The starting design was an antibody Fv modelled against an acylphosphatase from Actinomycetota, with its heavy chain over the target's loops and its light chain against a helix. All structures and binding outcomes here were computed, and none was measured.

Target sequence: MTGPGPRRDEARLSAWVHGHVQGVGFRWWTRARALELGLTGFASNRPDGRVHVVAQGSREACEKLLELLRSGETPGSVDKVIADWAEPDATMTGFSER

Starting Fv: VH: QVQLQESGPGLVKPSETLSLTCTVSGGSISSDDVNWGWIRQPPGKGLEWIGSIYGIRSPFYNPSLKSRVTISVDTSKNQFSLKMNSMTAADTAVYYCARQRELEIEDSGGYSPIAFDYWGQGTLVTVSS VL: QSALTQPPSVSGAPGQRVAISCTGSSAFSSPGQNFHWYQQLPRTAPKLLIYGNSNRPSGVPDRFSGSQSGTSASLVITGLQPEDEADYFCQSILARPLARVFGTGTKVTVL

Computed backbone of the complex, before any changes:
Amino acid sequence: MTGPGPRRDEARLSAWVHGHVQGVGFRWWTRARALELGLTGFASNRPDGRVHVVAQGSREACEKLLELLRSGETPGSVDKVIADWAEPDATMTGFSER
Amino acid sequence: QVQLQESGPGLVKPSETLSLTCTVSGGSISSDDVNWGWIRQPPGKGLEWIGSIYGIRSPFYNPSLKSRVTISVDTSKNQFSLKMNSMTAADTAVYYCARQRELEIEDSGGYSPIAFDYWGQGTLVTVSS
Amino acid sequence: QSALTQPPSVSGAPGQRVAISCTGSSAFSSPGQNFHWYQQLPRTAPKLLIYGNSNRPSGVPDRFSGSQSGTSASLVITGLQPEDEADYFCQSILARPLARVFGTGTKVTVL
Repeated sequence: MTGPGPRRDEARLSAWVHGHVQGVGFRWWTRARALELGLTGFASNRPDGRVHVVAQGSREACEKLLELLRSGETPGSVDKVIADWAEPDATMTGFSER
Repeated sequence: QVQLQESGPGLVKPSETLSLTCTVSGGSISSDDVNWGWIRQPPGKGLEWIGSIYGIRSPFYNPSLKSRVTISVDTSKNQFSLKMNSMTAADTAVYYCARQRELEIEDSGGYSPIAFDYWGQGTLVTVSS
Repeated sequence: QSALTQPPSVSGAPGQRVAISCTGSSAFSSPGQNFHWYQQLPRTAPKLLIYGNSNRPSGVPDRFSGSQSGTSASLVITGLQPEDEADYFCQSILARPLARVFGTGTKVTVL
């Protein structure tokens, strides 16, 4: 039962969050939820007012985070979340606010 | 520098609705990076958060007060407001408005705690027959 | 359930050290949970004193310091001065549901 590289159930979520999401505690909230789910990655304020959320871990945990970002429970006001999926990056550790 | 000033009646009869306004100067109430809040303090007692609004459109409230509280924004007047229905003697308090925002921590870069960094001077509201 | 408990009062002579605890329940255990402190001088509005556990806004003397341990926070005043006589409130936020919670408050008396 041995395999090289990332676990086969690992995924990388790239989510672009639109709305009133900067300066409101959104990155802090997202980081807290991601860590509770065992995810690595980051939440980054973008100059155009969006927040870019990258999360890596099990597909199920990433999908749960995406559900939370769309739930209406976040700080601020989320208008939409554009999600893309990619191959995991094995060097990712922790979850940071950027 | 941002300044906040509460205005409204100092006396409210039992069962009536309190209406308070906070006028913001030295900054825009529509700023993308701030929240606006209402906090009250009964005489001789502690601070109680009533509710806040993210920017101009997303209010959220203390669960114990939610059924009788509305917070709204008037961008044309650079003001936000509190309405509280069904006032009783227990609602007698100094009412404060305040700004809340993410604050920078030097050397962290990635950690921005959110706190009430500017407060109005407060207005006493007495509920009396 | 969602309370931040402080001692009702503490006192000290000028020059002494006082500490104020802020004890939170398990509701305050989110990753990155942090605490703020507000000073309320007599008959005035609260003023931000410490944010993000240990950070001082411009103009707050370095004799005020804050720290966090688990779900609790502490404010320490060293070199206590007469103008430090005030009420002090801790504060934190809850994430689910979103809320703001103030501590019960502590009166500091300077003897």

H: and L: mark the antibody's heavy and light chains, each numbered sequentially, and residues without a prefix belong to the target. H:Glu102 in CDR-H3 hydrogen-bonded to the Gly25 backbone and formed a salt bridge with Arg27. In CDR-H2, H:Tyr54 lay against Val24, Pro75 and Gly76, while H:Arg57 paired with Asp79. The light chain gathered around Trp28 and its helical neighbours, with L:Leu98 reaching Pro75. Each candidate was made from, and compared with, the best design so far, called the baseline.

The first candidate had histidine in place of L:Ser30 and glycine in place of L:Arg96, and it scored far below the starting design. The serine in CDR-L1 had only grazed Arg33 and Glu36, while the arginine in CDR-L3 had rested against Arg33 despite their shared charge. The model found no reliable placement for this candidate, so neither replacement could be singled out.

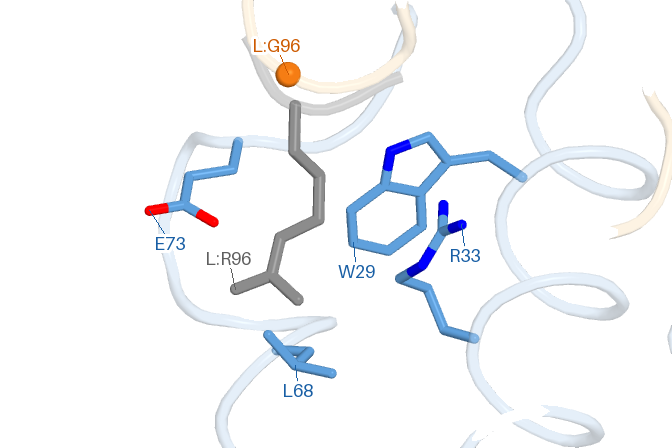
Glycine in place of L:Arg96, overlaid on the earlier pose near Trp29, Arg33 and Glu73, with the old side chain gray, the new one orange and target residues blue. Each close-up shows one of several predicted models, with close polar atoms joined by dashes; the discussion ignores those that don't recur across predictions.

Aspartate in place of H:Gly109 made binding much less likely, by the model. This CDR-H3 glycine had just brushed Glu97, and the new complex was too uncertain to interpret. An acid may have been repelled by Glu97, or the loop may have needed glycine's flexibility.

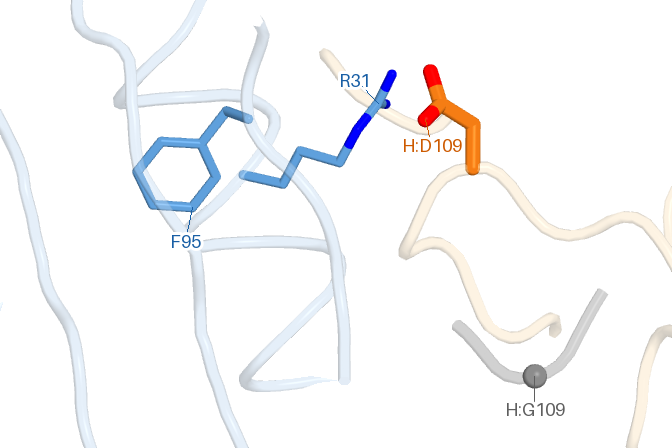
Aspartate in place of H:Gly109, superimposed on the earlier pose beside Arg31 and Phe95.

With lysine in place of H:Phe60, the modelled interface improved. The phenylalanine in CDR-H2 had made no consistent contact, whereas lysine hydrogen-bonded to the Thr74 backbone. Its long, amine-tipped side chain plausibly suited a loop with exposed carbonyls. H:Asn35 also gained a bond to the Gly23 backbone, although H:Tyr54 slipped off Pro75. This candidate became the baseline.

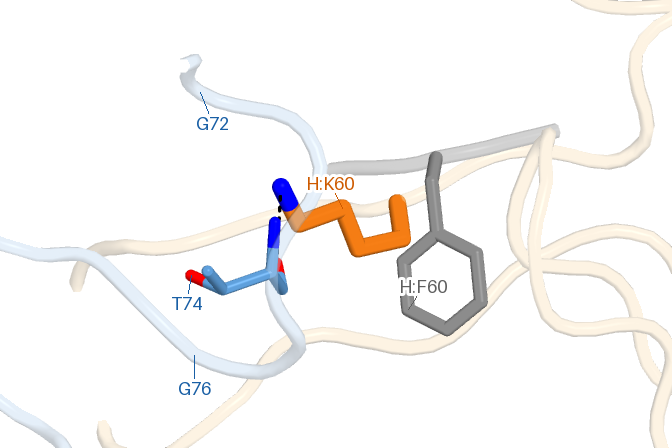
Lysine in place of H:Phe60, with Gly72, Thr74 and Gly76.

Leucine in place of H:Gly55, together with aspartate in place of H:Glu102, was predicted to be very harmful. The glycine had sat at the edge of His20, and the glutamate had engaged Gly23, Gly25 and Arg27. No dependable pose emerged. The shorter acid might have fallen short of those partners, but leucine could equally have crowded CDR-H2.

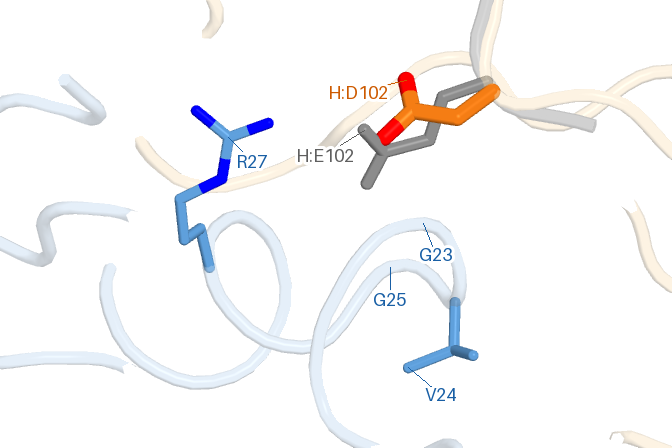
Aspartate in place of H:Glu102, overlaid on the earlier pose with Gly23, Val24, Gly25 and Arg27.

Phenylalanine in place of H:Arg57 and leucine in place of H:Ser58 put the next candidate far below the baseline. The arginine had leaned on His20 and the serine had hydrogen-bonded to Ser77. Two hydrophobic side chains may have been a poor match for these polar strand residues, though the model could not settle on a complex to show it.

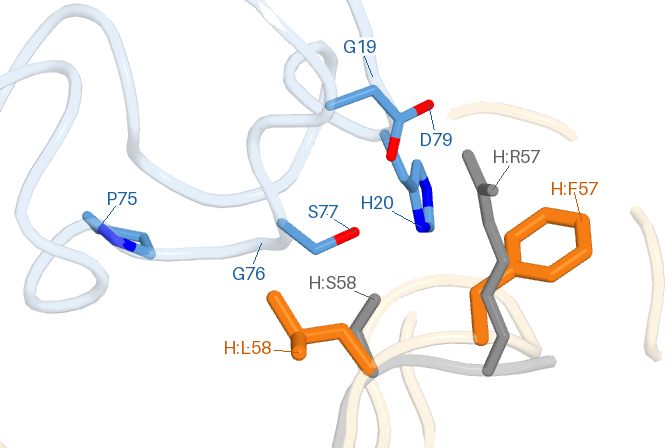
Phenylalanine in place of H:Arg57 and leucine in place of H:Ser58, superimposed on the earlier pose near His20, Ser77 and Asp79.

Lysine in place of H:Tyr111 was predicted to strengthen binding, and it was carried forward. The tyrosine in CDR-H3 had made only glancing contact with Glu97. The lysine sat near Arg31, a like charge, so the contacts did not explain the gain. A longer-range attraction to Glu97 was possible, but no salt bridge appeared.

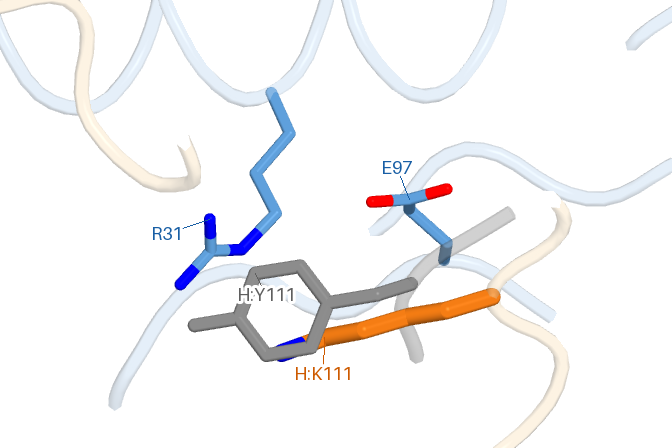
Lysine in place of H:Tyr111, with Arg31 and Glu97.

The modelled interface deteriorated with proline in place of L:Arg96. In the current baseline, the arginine formed a salt bridge with Glu73, while proline held no lasting contact. The bonds from L:Ala95 to Trp29 and from H:Lys60 to Thr74 also disappeared, despite some heavy-chain gains. Both proline and the earlier glycine removed a long, positive side chain, which suggested that its reach to a target acid mattered.

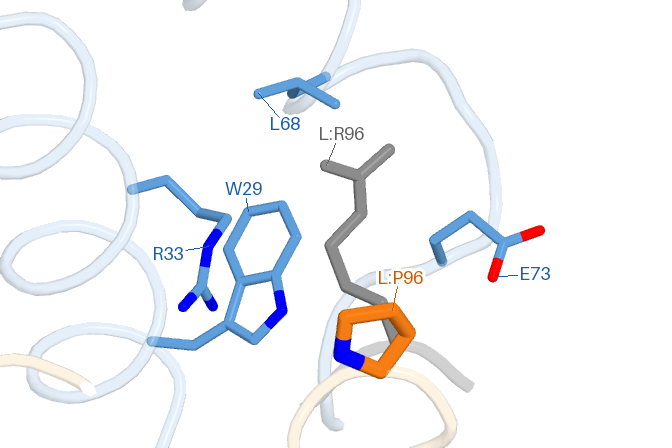
Proline in place of L:Arg96, with Trp29, Arg33 and Glu73.

A candidate with leucine in place of H:Asn35 and aspartate in place of H:Ser112 was far less likely to bind, by the model. In CDR-H1, leucine traded the hydrogen bond to Gly23 for packing on Val24. The serine had skimmed Arg27 and Glu97, and aspartate kept hold of neither. H:Glu102 also lost its bond to Gly25. Weaker recognition of this loop's backbone was a plausible cause, but the two effects could not be separated.

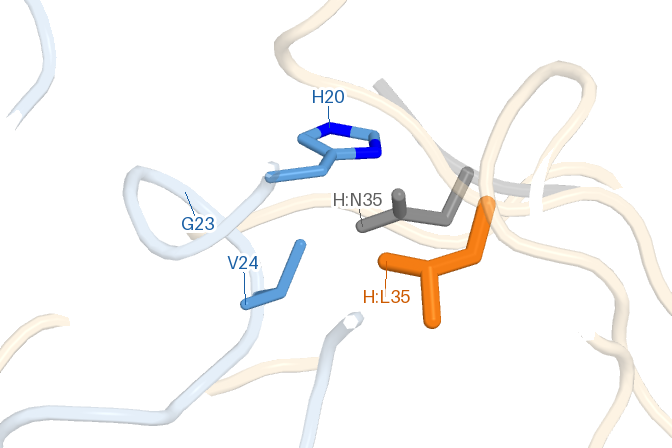
Leucine in place of H:Asn35, with His20, Gly23 and Val24.

Arginine in place of H:Gly110, paired with glycine in place of L:Pro31, was predicted to weaken binding sharply. H:Gly110 had bonded to Arg27 through its backbone, whereas arginine lay against Glu97 and near the positive Arg31. L:Pro31 had covered Ala32, Leu35 and Glu36 on the helix, and glycine kept none of that packing. Either loss could have contributed, as could the vanished bonds from H:Lys60 to Thr74 and L:Ser30 to Arg33.

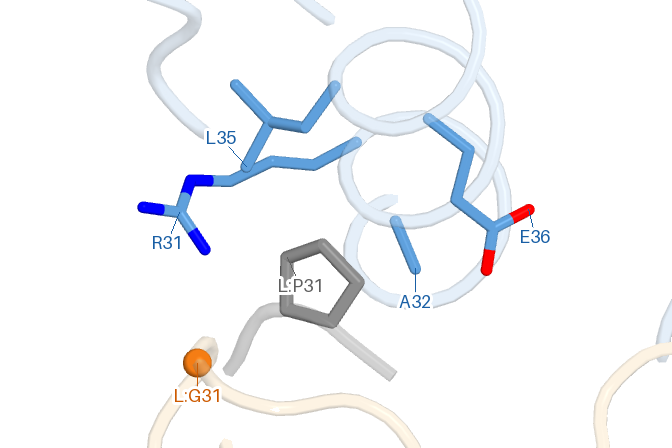
Glycine in place of L:Pro31, with Arg31, Ala32, Leu35 and Glu36.

With tyrosine in place of L:Leu98, the design scored far below the baseline. Both side chains sat against Pro75, so the contacts left the drop unexplained. The larger, rigid ring may have fitted this CDR-L3 position poorly.

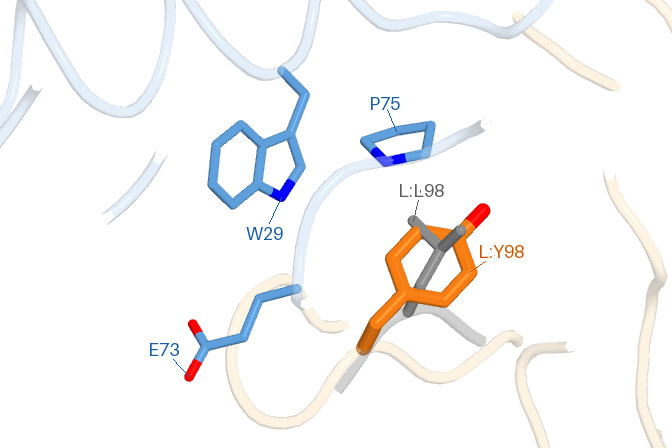
Tyrosine in place of L:Leu98, with Trp29, Glu73 and Pro75.

Alanine in place of L:Gly32 and leucine in place of L:Ala95 were together predicted to be helpful. The new alanine kept the backbone bond to Trp28 and added contact with the target's Ala32. Leucine gave up a backbone bond to Trp29 but spread across Trp28, Ala32 and Arg33. Fuller nonpolar coverage of the helix probably outweighed the losses, which included L:Pro31's contact with Ala32. H:Tyr54 also returned to Pro75. Neither replacement was tested alone, and both entered the baseline.

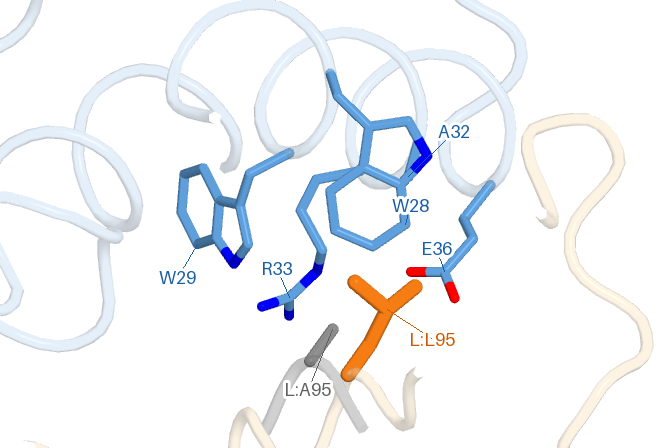
Leucine in place of L:Ala95, with Trp28, Trp29, Ala32 and Arg33.

Glutamine in place of H:Tyr54 lowered the modelled likelihood of binding. It still touched Val24 but no longer reached Pro75 or Gly76, suggesting that the broad ring was better at spanning the two target loops. CDR-H3 gained bonds to Arg27 and Glu97, but H:Ser58, H:Lys60 and H:Glu102 each lost one to the target's backbone.

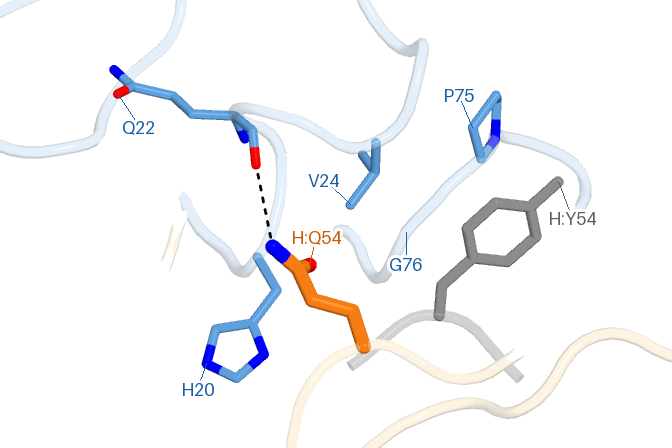
Glutamine in place of H:Tyr54, with Val24, Pro75 and Gly76.

Combining arginine in place of H:Tyr54 with leucine in place of H:Glu102 was predicted to be severely harmful. This removed both the ring over Val24 and Pro75 and the carboxylate that held Arg27 and the Val24 and Gly25 backbone. Leucine could supply no such polar bonds, but without a credible pose or a single-replacement comparison, its share of the loss stayed unknown.

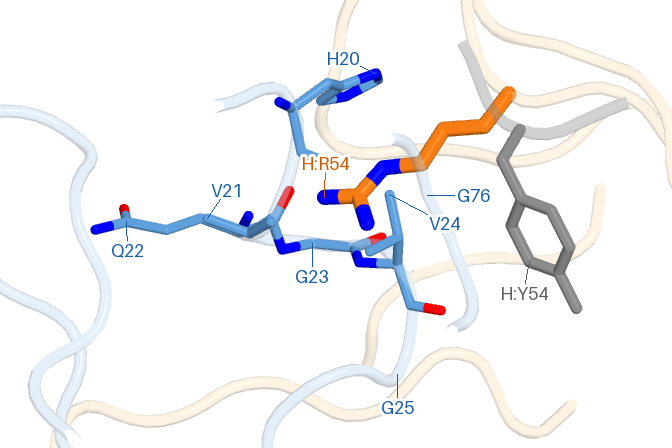
Arginine in place of H:Tyr54, overlaid on the earlier pose near Gln22, Val24 and Gly76.

Arginine in place of H:Asp32 scored about level with the baseline and was not kept. The aspartate in CDR-H1 had bonded to His20 through its backbone, while arginine bonded to Gln22 instead. One polar contact apparently made up for the other, even with the charge reversed.

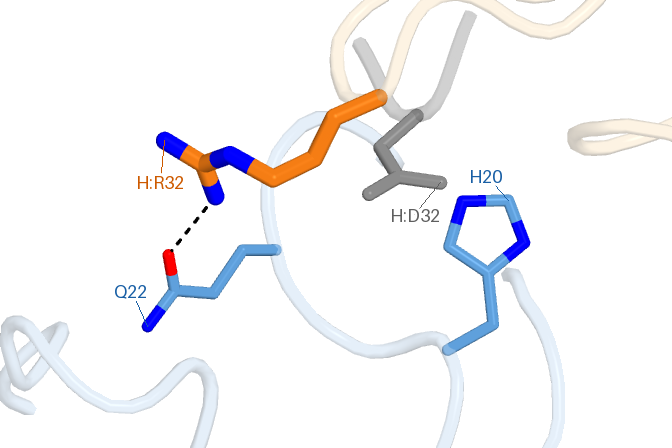
Arginine in place of H:Asp32, with His20 and Gln22.

Leucine in place of H:Ile114 was predicted to be harmless but no help, so the baseline stood. Both isomers nestled against Val24, which seemed to accept either shape. Elsewhere, L:Pro31 gained contact with Glu36, while H:Ser58 and H:Gly110 each lost a hydrogen bond.

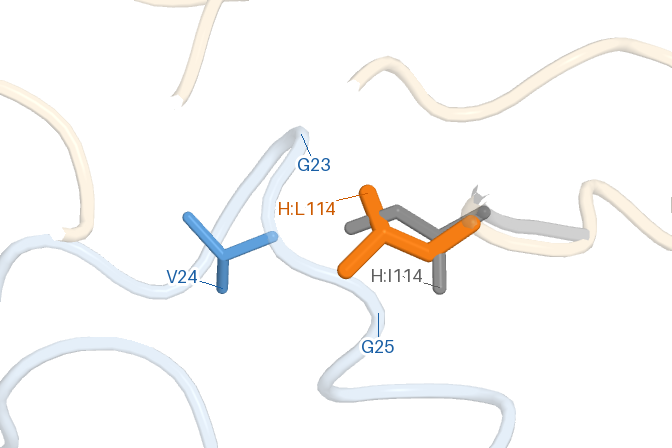
Leucine in place of H:Ile114, with Gly23, Val24 and Gly25.

The best design overall carried H:Lys60, H:Lys111, L:Ala32 and L:Leu95. It scored far above the starting design, with a confidently predicted interface.

Final Fv: VH: QVQLQESGPGLVKPSETLSLTCTVSGGSISSDDVNWGWIRQPPGKGLEWIGSIYGIRSPKYNPSLKSRVTISVDTSKNQFSLKMNSMTAADTAVYYCARQRELEIEDSGGKSPIAFDYWGQGTLVTVSS VL: QSALTQPPSVSGAPGQRVAISCTGSSAFSSPAQNFHWYQQLPRTAPKLLIYGNSNRPSGVPDRFSGSQSGTSASLVITGLQPEDEADYFCQSILLRPLARVFGTGTKVTVL

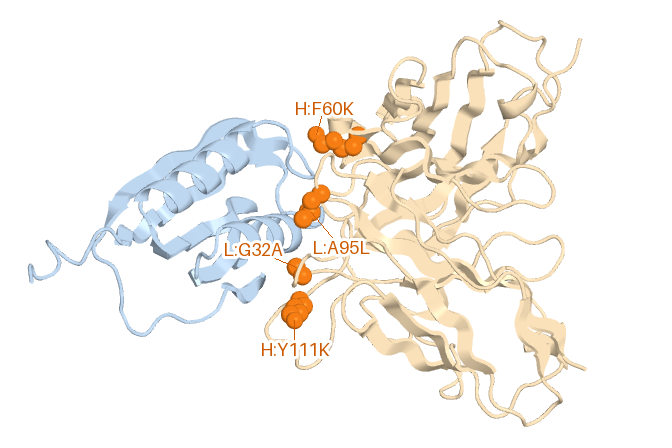
The final complex, with the target pale blue, the binder pale orange and side chains that differ from the start as orange spheres.

Against this target, the predictions favored polar groups that could reach exposed loop backbone. The clearest case was H:Lys60 at Gly72 and Thr74. H:Glu102 at Val24, Gly25 and Arg27, H:Asn35 at Gly23 and H:Ser58 at Gly76 fitted the same pattern, though they were only changed in pairs. Arginines at H:57 and L:96 supplied salt bridges, ending up with Asp79 and Glu36 respectively. Lysine was also preferred to tyrosine at H:111, for unclear reasons.

Nonpolar surfaces favored closely fitted cover: an aromatic ring at H:54 across Val24 and Pro75, leucine at L:98, either isoleucine or leucine at H:114, and L:Pro31, L:Ala32, L:Ile93 and L:Leu95 along the Trp28 helix. H:32 tolerated either charge. The predictions argued against aspartate at H:109, tyrosine at L:98, and giving up H:Tyr54 or L:Arg96. More tentatively, they discouraged hydrophobic replacements for the heavy chain's hydrogen-bonding side chains.